# Designing a nanobody against lactoylglutathione lyase

The target, lactoylglutathione lyase from Enterobacterales: MRIAHIMLRVSNLTRSIKFYTEILNMDLLICKDFPNGKFTIAYVGYGGEFDGALIELTHNWEITEYEIGNGFGHIAIYTEDVFAICDKIILNGGNVVRMPGPKKYGETIIAFATDPDGYQIEFVEYKKTHSINRLNN

The starting nanobody, numbered sequentially rather than by an antibody scheme: EVQLQASGGGLVQAGGSLRLSCAASRSIDDGYPSGWYRQAPGKQRELVASIVNDEFKKYPDSVKGRFAISRDNAENTVYLQMNSLKPEDTAVYYCNTRTEDLRLFWGQGTQVTVSS

Folding the sequences together gives this model.
């Protein structure tokens, strides 16, 4: 079993697709209208359906704003360079709510941003460099 | 099942243009992605353009502003307009499409060679 997707309701689908695909460099796997229900869905993610969990972006055509409330935490994304992605978000008018730096109880670099609807995203450093190389040698 | 026929490759001088065509054997729902990929010798295959509907297009920085993807649904064909070609663009180009069952179909490659 694996997580197929997490769904987020978005007030402006084109804006959200551009954030996840152009700024966060995700792929758009589907964008389909459902006129009988007056909504559109898009799936975004890294690679295909089987390469990781997807984000479903759902836009109800008549809704222009959502209340997230206090129960939603965040989605976490691994990146090799947390500083670079935060700079890209800022350059494109996005919101970084916690600047890149080590987490309180560790050395891993993290940051927090919001998507266009205010959903929080944690960026977590993923080191390609094999620190295990020191252990394996 | 979908069969894809890629064409339009060839030899071109640097700064030149080419237009690649990817014809599908049947109509394809444009709510699913179609794309162009390339593979140079000794390198991994990389995305050069993708399209979902006519609105959502994606390009890597290496080709952004030079390449343009488009679709003609009446002809079941996806195009790649390649302008300001560089020797680094030399590769075999492949088209693909994803269908409603999320299956991925690939066309045969077409060679693009850019001479200096």
């Amino acid at each position: 079993m694996r997580i197929a997707h997490i769904m987020l309701r978005v007030s402006n689908l084109t804006r959200s697709i551009k954030f996840y695909t152009e700024i966060l460099n995700m792929d758009l796997l589907i964008c389909k209208d459902f006129p009988n229900g007056k909504f559109t869905i898009a799936y975004v993610g890294y690679g295909g359906e089987f390469d990781g969990a997807l984000i479903e972006l759902t836009h109800n055509w008549e809704i222009t704003e959502y209340e997230i409330g206090n129960g939603f935490g965040h989605i976490a994304i691994y990146t090799e360079d947390v500083f670079a992605i935060c700079d890209k978000i800022i350059l494109n008018g996005g919101n970084v709510v916690r600047m890149p730096g080590p987490k309180k109880y560790g050395e891993t670099i993290i940051a927090f941003a919001t998507d266009p609807d205010g959903y929080q995203i944690e960026f977590v450093e993923y080191k390609k460099t094999h620190s295990i190389n020191r252990l394996n040698n | 099942e979908v069969q894809l026929q890629a064409s339009g490759g060839g030899l071109v001088q640097a700064g030149g243009s080419l237009r690649l065509s990817c014809a599908a054997s049947r109509s394809i729902d444009d709510g699913y992605p179609s794309g162009w990929y390339r593979q140079a010798p000794g390198k991994q295959r990389e995305l050069v353009a993708s399209i979902v509907n006519d609105e959502f297009k994606k390009y890597p920085d290496s080709v952004k502003g030079r390449f343009a993807i488009s679709r003609d649904n009446a002809e079941n064909t996806v195009y790649l307009q390649m302008n300001s070609l560089k020797p680094e663009d030399t590769a075999v180009y492949y088209c693909n499409t994803r269908t409603e069952d999320l299956r991925l179909f690939w066309g045969q490659g077409t060679q693009v060679t850019v001479s200096s």

All structures and binding changes described here are computed predictions, not experimental observations.

## Round 1: tyrosine 32 to tryptophan

Tyr32, in the nanobody's CDR1 loop, rests against Ile30 on a target strand. Replacing it with tryptophan brings a large predicted loss, and the starting design remains the running best. The variant cannot be placed reliably on the target, perhaps because the double ring is too bulky here.

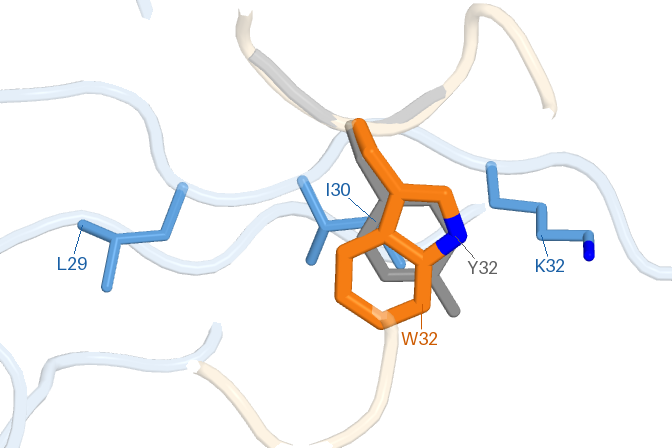
Tyrosine 32 to tryptophan, with the old side chain gray, the new one orange and target Leu29, Ile30 and Lys32 blue. Each close-up shows one of several predicted models, with close polar atoms joined by dashes; the discussion ignores those that don't recur across predictions.

## Round 2: glycine 31 to aspartate, valine 52 to glycine

The binder's Gly31 hydrogen-bonds backbone to backbone with target Cys31, while Val52 in CDR2 touches target Leu28. Together the replacements give a large predicted loss and are dropped. No dependable binding arrangement emerges. Aspartate may restrict the backbone, and glycine removes a hydrophobic side chain, but their effects cannot be separated.

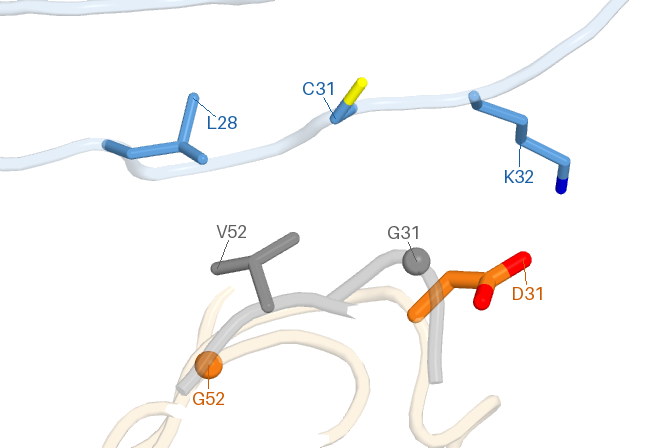
Glycine 31 to aspartate and valine 52 to glycine, with target Leu28, Cys31 and Lys32.

## Round 3: tyrosine 32 to leucine

Leucine now replaces the binder tyrosine lying against target Ile30. Predicted binding is about the same, so tyrosine stays. Leu32 keeps that contact, and the binder's Lys58 adds a hydrogen bond to target Asn25. Given the tryptophan result, the position seems to need a moderately sized hydrophobic group, not necessarily a ring.

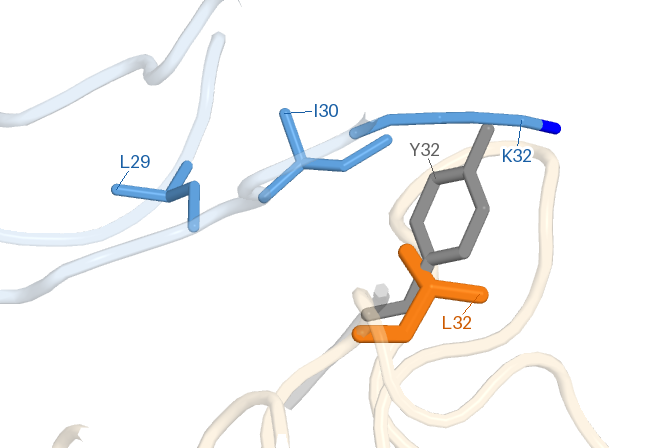
Tyrosine 32 to leucine, with target Leu29, Ile30 and Lys32.

## Round 4: proline 33 to arginine

Pro33 in CDR1 sits against target Leu29. With arginine there is a predicted gain, and this variant becomes the running best.

Arg33 still touches Leu29, now hydrogen-bonds to it backbone to backbone, and forms a salt bridge with target Asp27. Proline lacks a backbone amide hydrogen, so the gain plausibly comes from better pairing with the strand as well as complementary charge. Elsewhere, the binder's Arg98 pairs with target Asp51 and its Leu102 meets target Ile30, while its Glu55 and Phe56 leave target Thr14.

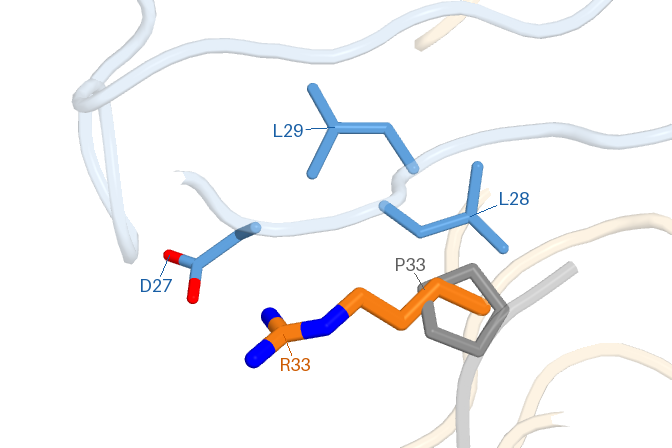
Proline 33 to arginine, with target Asp27, Leu28 and Leu29.

## Round 5: leucine 104 to tryptophan

Leu104, in CDR3, has no consistent contact with the target. Tryptophan leaves predicted binding essentially unchanged and is not adopted. Its ring reaches target Leu29 and Glu49 and hydrogen-bonds to Asp51, but the binder's Leu102 loses target Ile30. The new contacts may simply offset the lost one.

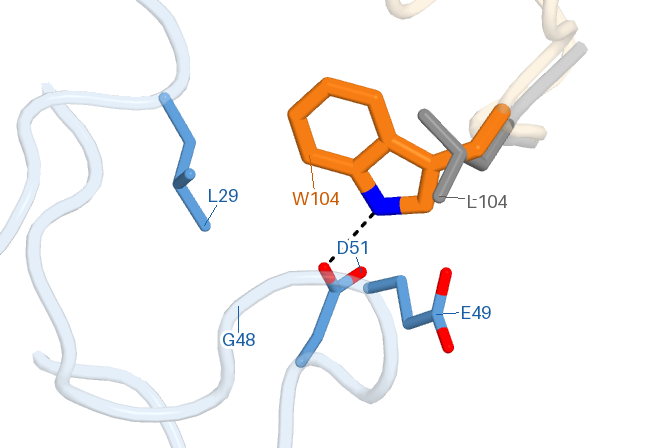
Leucine 104 to tryptophan, with target Leu29, Gly48, Glu49 and Asp51.

## Round 6: lysine 58 to asparagine, leucine 104 to tryptophan

Lys58 in CDR2 forms a salt bridge with target Asp27, whereas the binder's Leu104 makes no lasting contact. Replacing both yields neither a predicted gain nor a loss, and the running best stands. Asn58 has no steady partner, and Trp104 repeats the trade of round 5. The Lys58 salt bridge therefore appears dispensable.

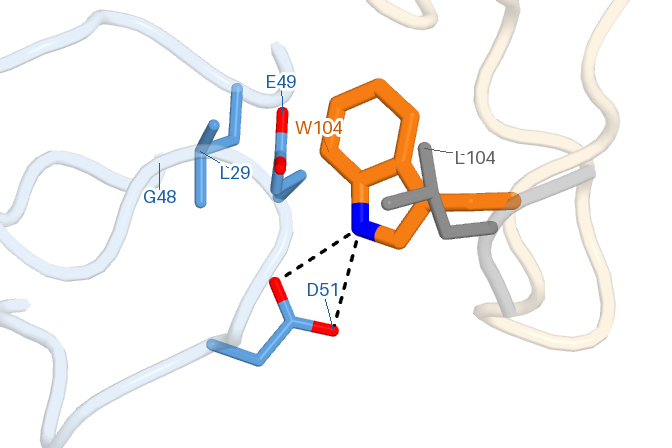
Leucine 104 to tryptophan, with target Leu29, Gly48, Glu49 and Asp51.

## Round 7: tyrosine 32 to phenylalanine, phenylalanine 56 to leucine

In the running best, Tyr32 touches target Ile30 and Lys32. Phe56, in CDR2, lies against Ile17 on a target helix and Leu28 on the strand. A large predicted loss follows the replacements, and neither is kept.

Phe32 retains only Ile30, and Leu56 only Leu28. Since position 32 tolerated leucine earlier, losing the helix contact at 56 is the likelier cause, although neither replacement is tested alone.

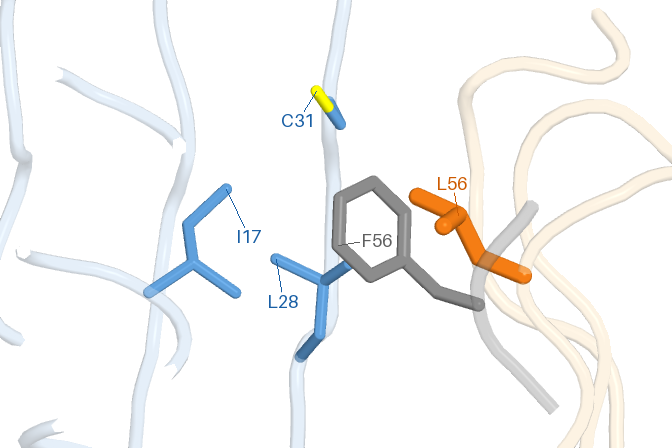
Phenylalanine 56 to leucine, with target Ile17, Leu28 and Cys31.

## Round 8: glycine 31 to methionine, tyrosine 32 to proline

These CDR1 neighbors hold the target strand, Gly31 through its backbone bond to Cys31 and Tyr32 through contacts with Ile30 and Lys32. The pair is rejected after a large predicted loss. The model finds no trustworthy placement. Removing a flexible glycine and introducing a rigid proline could each distort the loop.

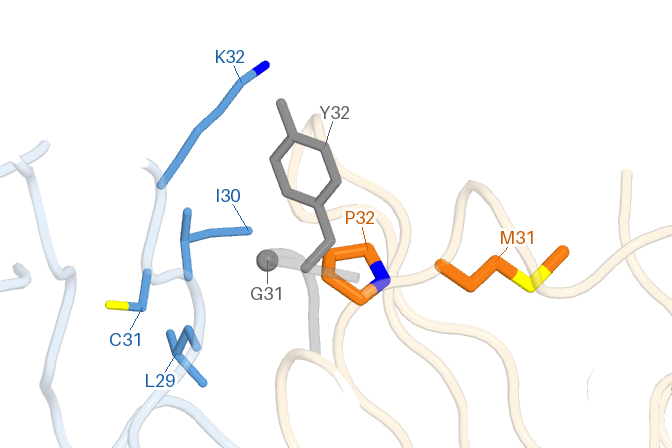
Glycine 31 to methionine and tyrosine 32 to proline, with target Leu29, Ile30, Cys31 and Lys32.

## Round 9: arginine 98 to valine

Arg98 in CDR3 touches target Leu29 and forms a salt bridge with Asp51. Valine makes no appreciable difference to predicted binding, so arginine remains. Val98 contacts target Phe50 instead, while the binder's Phe56 reaches target Cys31 and its Trp106 hydrogen-bonds to target Glu49. These additions may compensate for the missing charge pair.

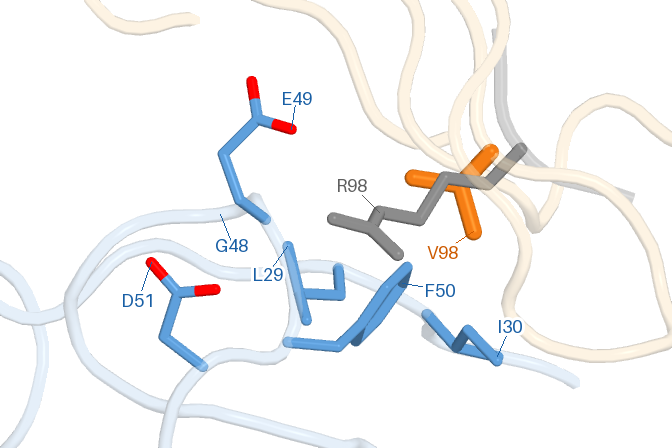
Arginine 98 to valine, with target Leu29, Ile30, Gly48, Glu49, Phe50 and Asp51.

## Round 10: valine 52 to tyrosine, phenylalanine 56 to tryptophan

The binder's Val52 and Phe56 both touch target Leu28, with Val52 also meeting Cys31 and Phe56 meeting Ile17. Enlarging both causes a large predicted loss, leaving the running best in place. The variant's position on the target is uncertain. Crowding around Leu28 is a reasonable explanation, though either replacement could be responsible.

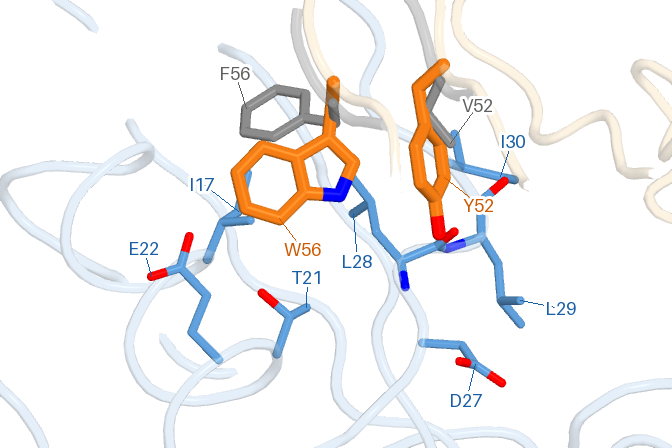
Valine 52 to tyrosine and phenylalanine 56 to tryptophan, overlaid on the earlier design's pose, with target Ile17, Thr21, Glu22 and Asp27 through Ile30.

## Round 11: lysine 58 to asparagine

The binder's Lys58, which pairs with target Asp27, is now replaced alone. Predicted binding holds level, and lysine is retained. Asn58 again makes no regular contact, supporting the inference that this salt bridge adds little.

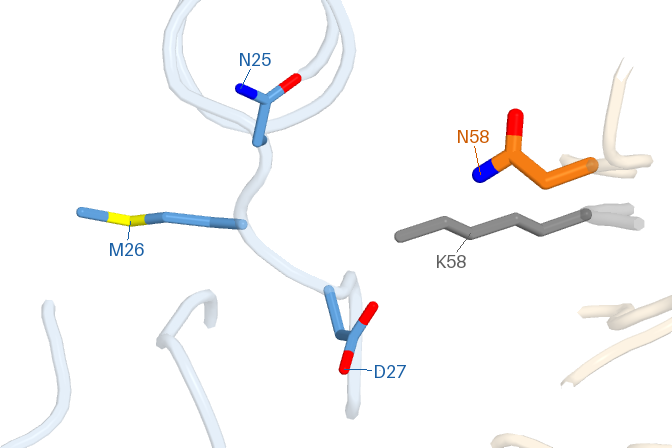
Lysine 58 to asparagine, with target Asn25, Met26 and Asp27.

## Round 12: asparagine 53 to valine, leucine 102 to arginine

Asn53 in CDR2 hydrogen-bonds to the backbone of target Cys31, and Leu102 in CDR3 lies against target Ile30 and Tyr43. The prediction is about even, so the pair is set aside.

Val53, whose side chain cannot hydrogen-bond, only grazes Cys31. Arg102 hydrogen-bonds to target His5 and Tyr43 and rests against Tyr43 and Leu54, while the binder's Val52 picks up target Ile30. Added and lost interactions may cancel.

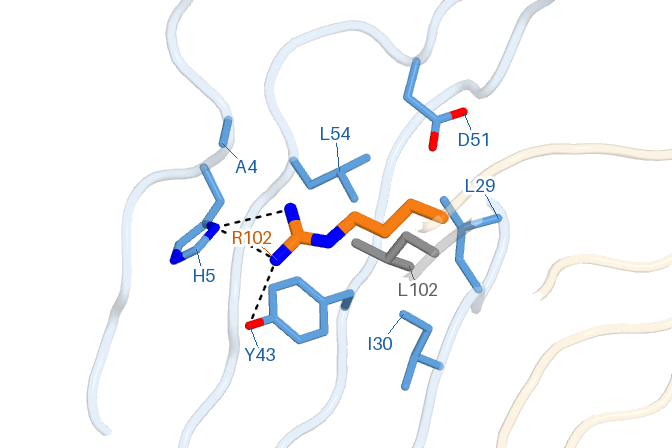
Leucine 102 to arginine, with target Ala4, His5, Leu29, Ile30, Tyr43, Asp51 and Leu54.

## Round 13: aspartate 29 to asparagine, phenylalanine 56 to tyrosine

Asp29 in CDR1 forms a salt bridge with target Lys32, and the binder's Phe56 spans target Ile17 and Leu28. No clear predicted change results, and neither replacement is carried forward.

Asn29 still touches Lys32 without the charge pair, and the binder's Arg98 loses its bridge to target Asp51. Tyr56 keeps both hydrophobic contacts, suggesting that a single aromatic ring fits here with or without a hydroxyl.

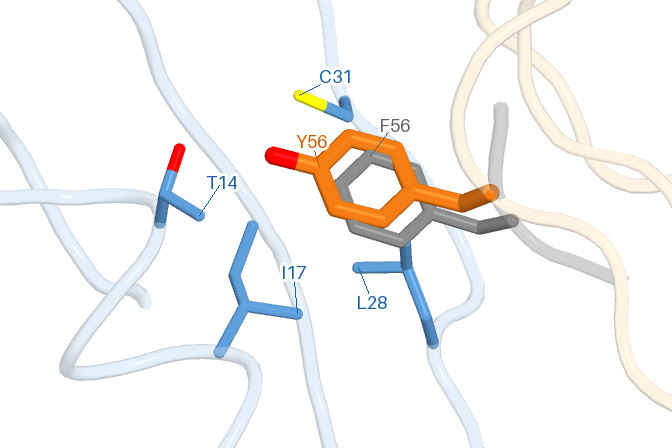
Phenylalanine 56 to tyrosine, with target Thr14, Ile17, Leu28 and Cys31.

## Round 14: arginine 98 to valine, leucine 104 to tryptophan

In CDR3, Arg98 touches target Leu29 and pairs with Asp51, while Leu104 has no stable partner. Combining their replacements produces a predicted gain and a new running best.

Val98 merely brushes Leu29, and Trp104 lies against Leu29 and the target's loop residues Gly48 and Glu49. The binder's Leu102 keeps target Ile30 and adds Leu29 and Leu54, and its Arg103 forms a salt bridge with target Glu49. Each replacement was neutral alone, so the benefit belongs to the pair. Removing the long arginine may let the tryptophan settle without displacing Leu102.

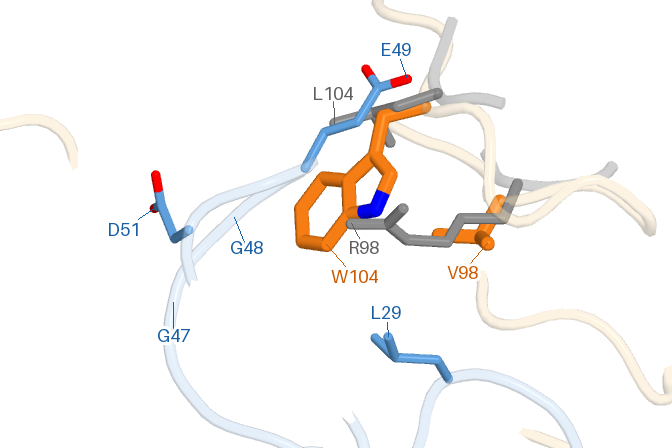
Arginine 98 to valine and leucine 104 to tryptophan, with target Leu29, Gly47, Gly48, Glu49 and Asp51.

## Round 15: asparagine 53 to valine, leucine 102 to arginine

The binder's Asn53 still bonds to the backbone of target Cys31, but its Leu102 now touches target Leu29, Ile30, Tyr43 and Leu54. With both replaced, predicted binding stays much as it was, and the running best is kept.

Val53 again makes only slight contact with Cys31. Arg102 gives up Leu29 and Ile30, keeps Tyr43 and Leu54, and hydrogen-bonds to His5 and Tyr43, apparently exchanging hydrophobic contacts for polar ones.

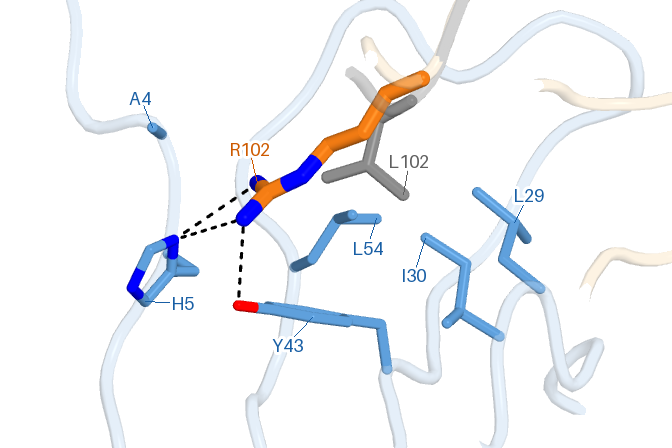
Leucine 102 to arginine, with target Ala4, His5, Leu29, Ile30, Tyr43 and Leu54.

## The final design

The best design overall comes from round 14: EVQLQASGGGLVQAGGSLRLSCAASRSIDDGYRSGWYRQAPGKQRELVASIVNDEFKKYPDSVKGRFAISRDNAENTVYLQMNSLKPEDTAVYYCNTVTEDLRWFWGQGTQVTVSS

It carries proline 33 to arginine, arginine 98 to valine and leucine 104 to tryptophan. Its interface is confidently modelled, and it shows a large predicted gain over the start.

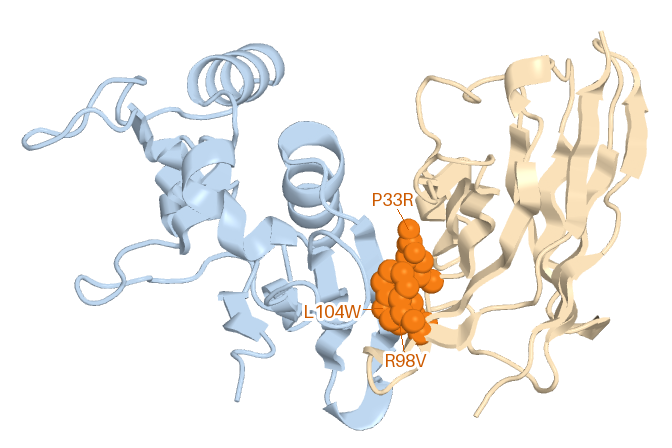
The final complex, with the target pale blue, the binder pale orange and side chains that differ from the start as orange spheres.

## What this target wants from a binder

The predictions favor a binder that follows the target strand from Asp27 to Lys32, making backbone hydrogen bonds through Gly31 and Arg33. In the final model, Arg33 bonds to the backbones of target Leu28 and Leu29 without its earlier salt bridge, so a free backbone amide may matter more than charge.

They also favor hydrophobic side chains of the right size: tyrosine or leucine at binder position 32 against target Ile30, valine at 52 against Leu28, and phenylalanine or tyrosine at 56 between Ile17 and Leu28. In CDR3, a small valine at 98 together with tryptophan at 104 is preferred, with Trp104 and Leu102 covering target Leu29. The charges at binder positions 29 and 58 appear optional.

The predictions argue against proline at binder position 33 and tryptophan at 32. Replacing Gly31, introducing proline at 32, or markedly resizing 52 or 56 also looks risky, although that evidence comes only from paired replacements.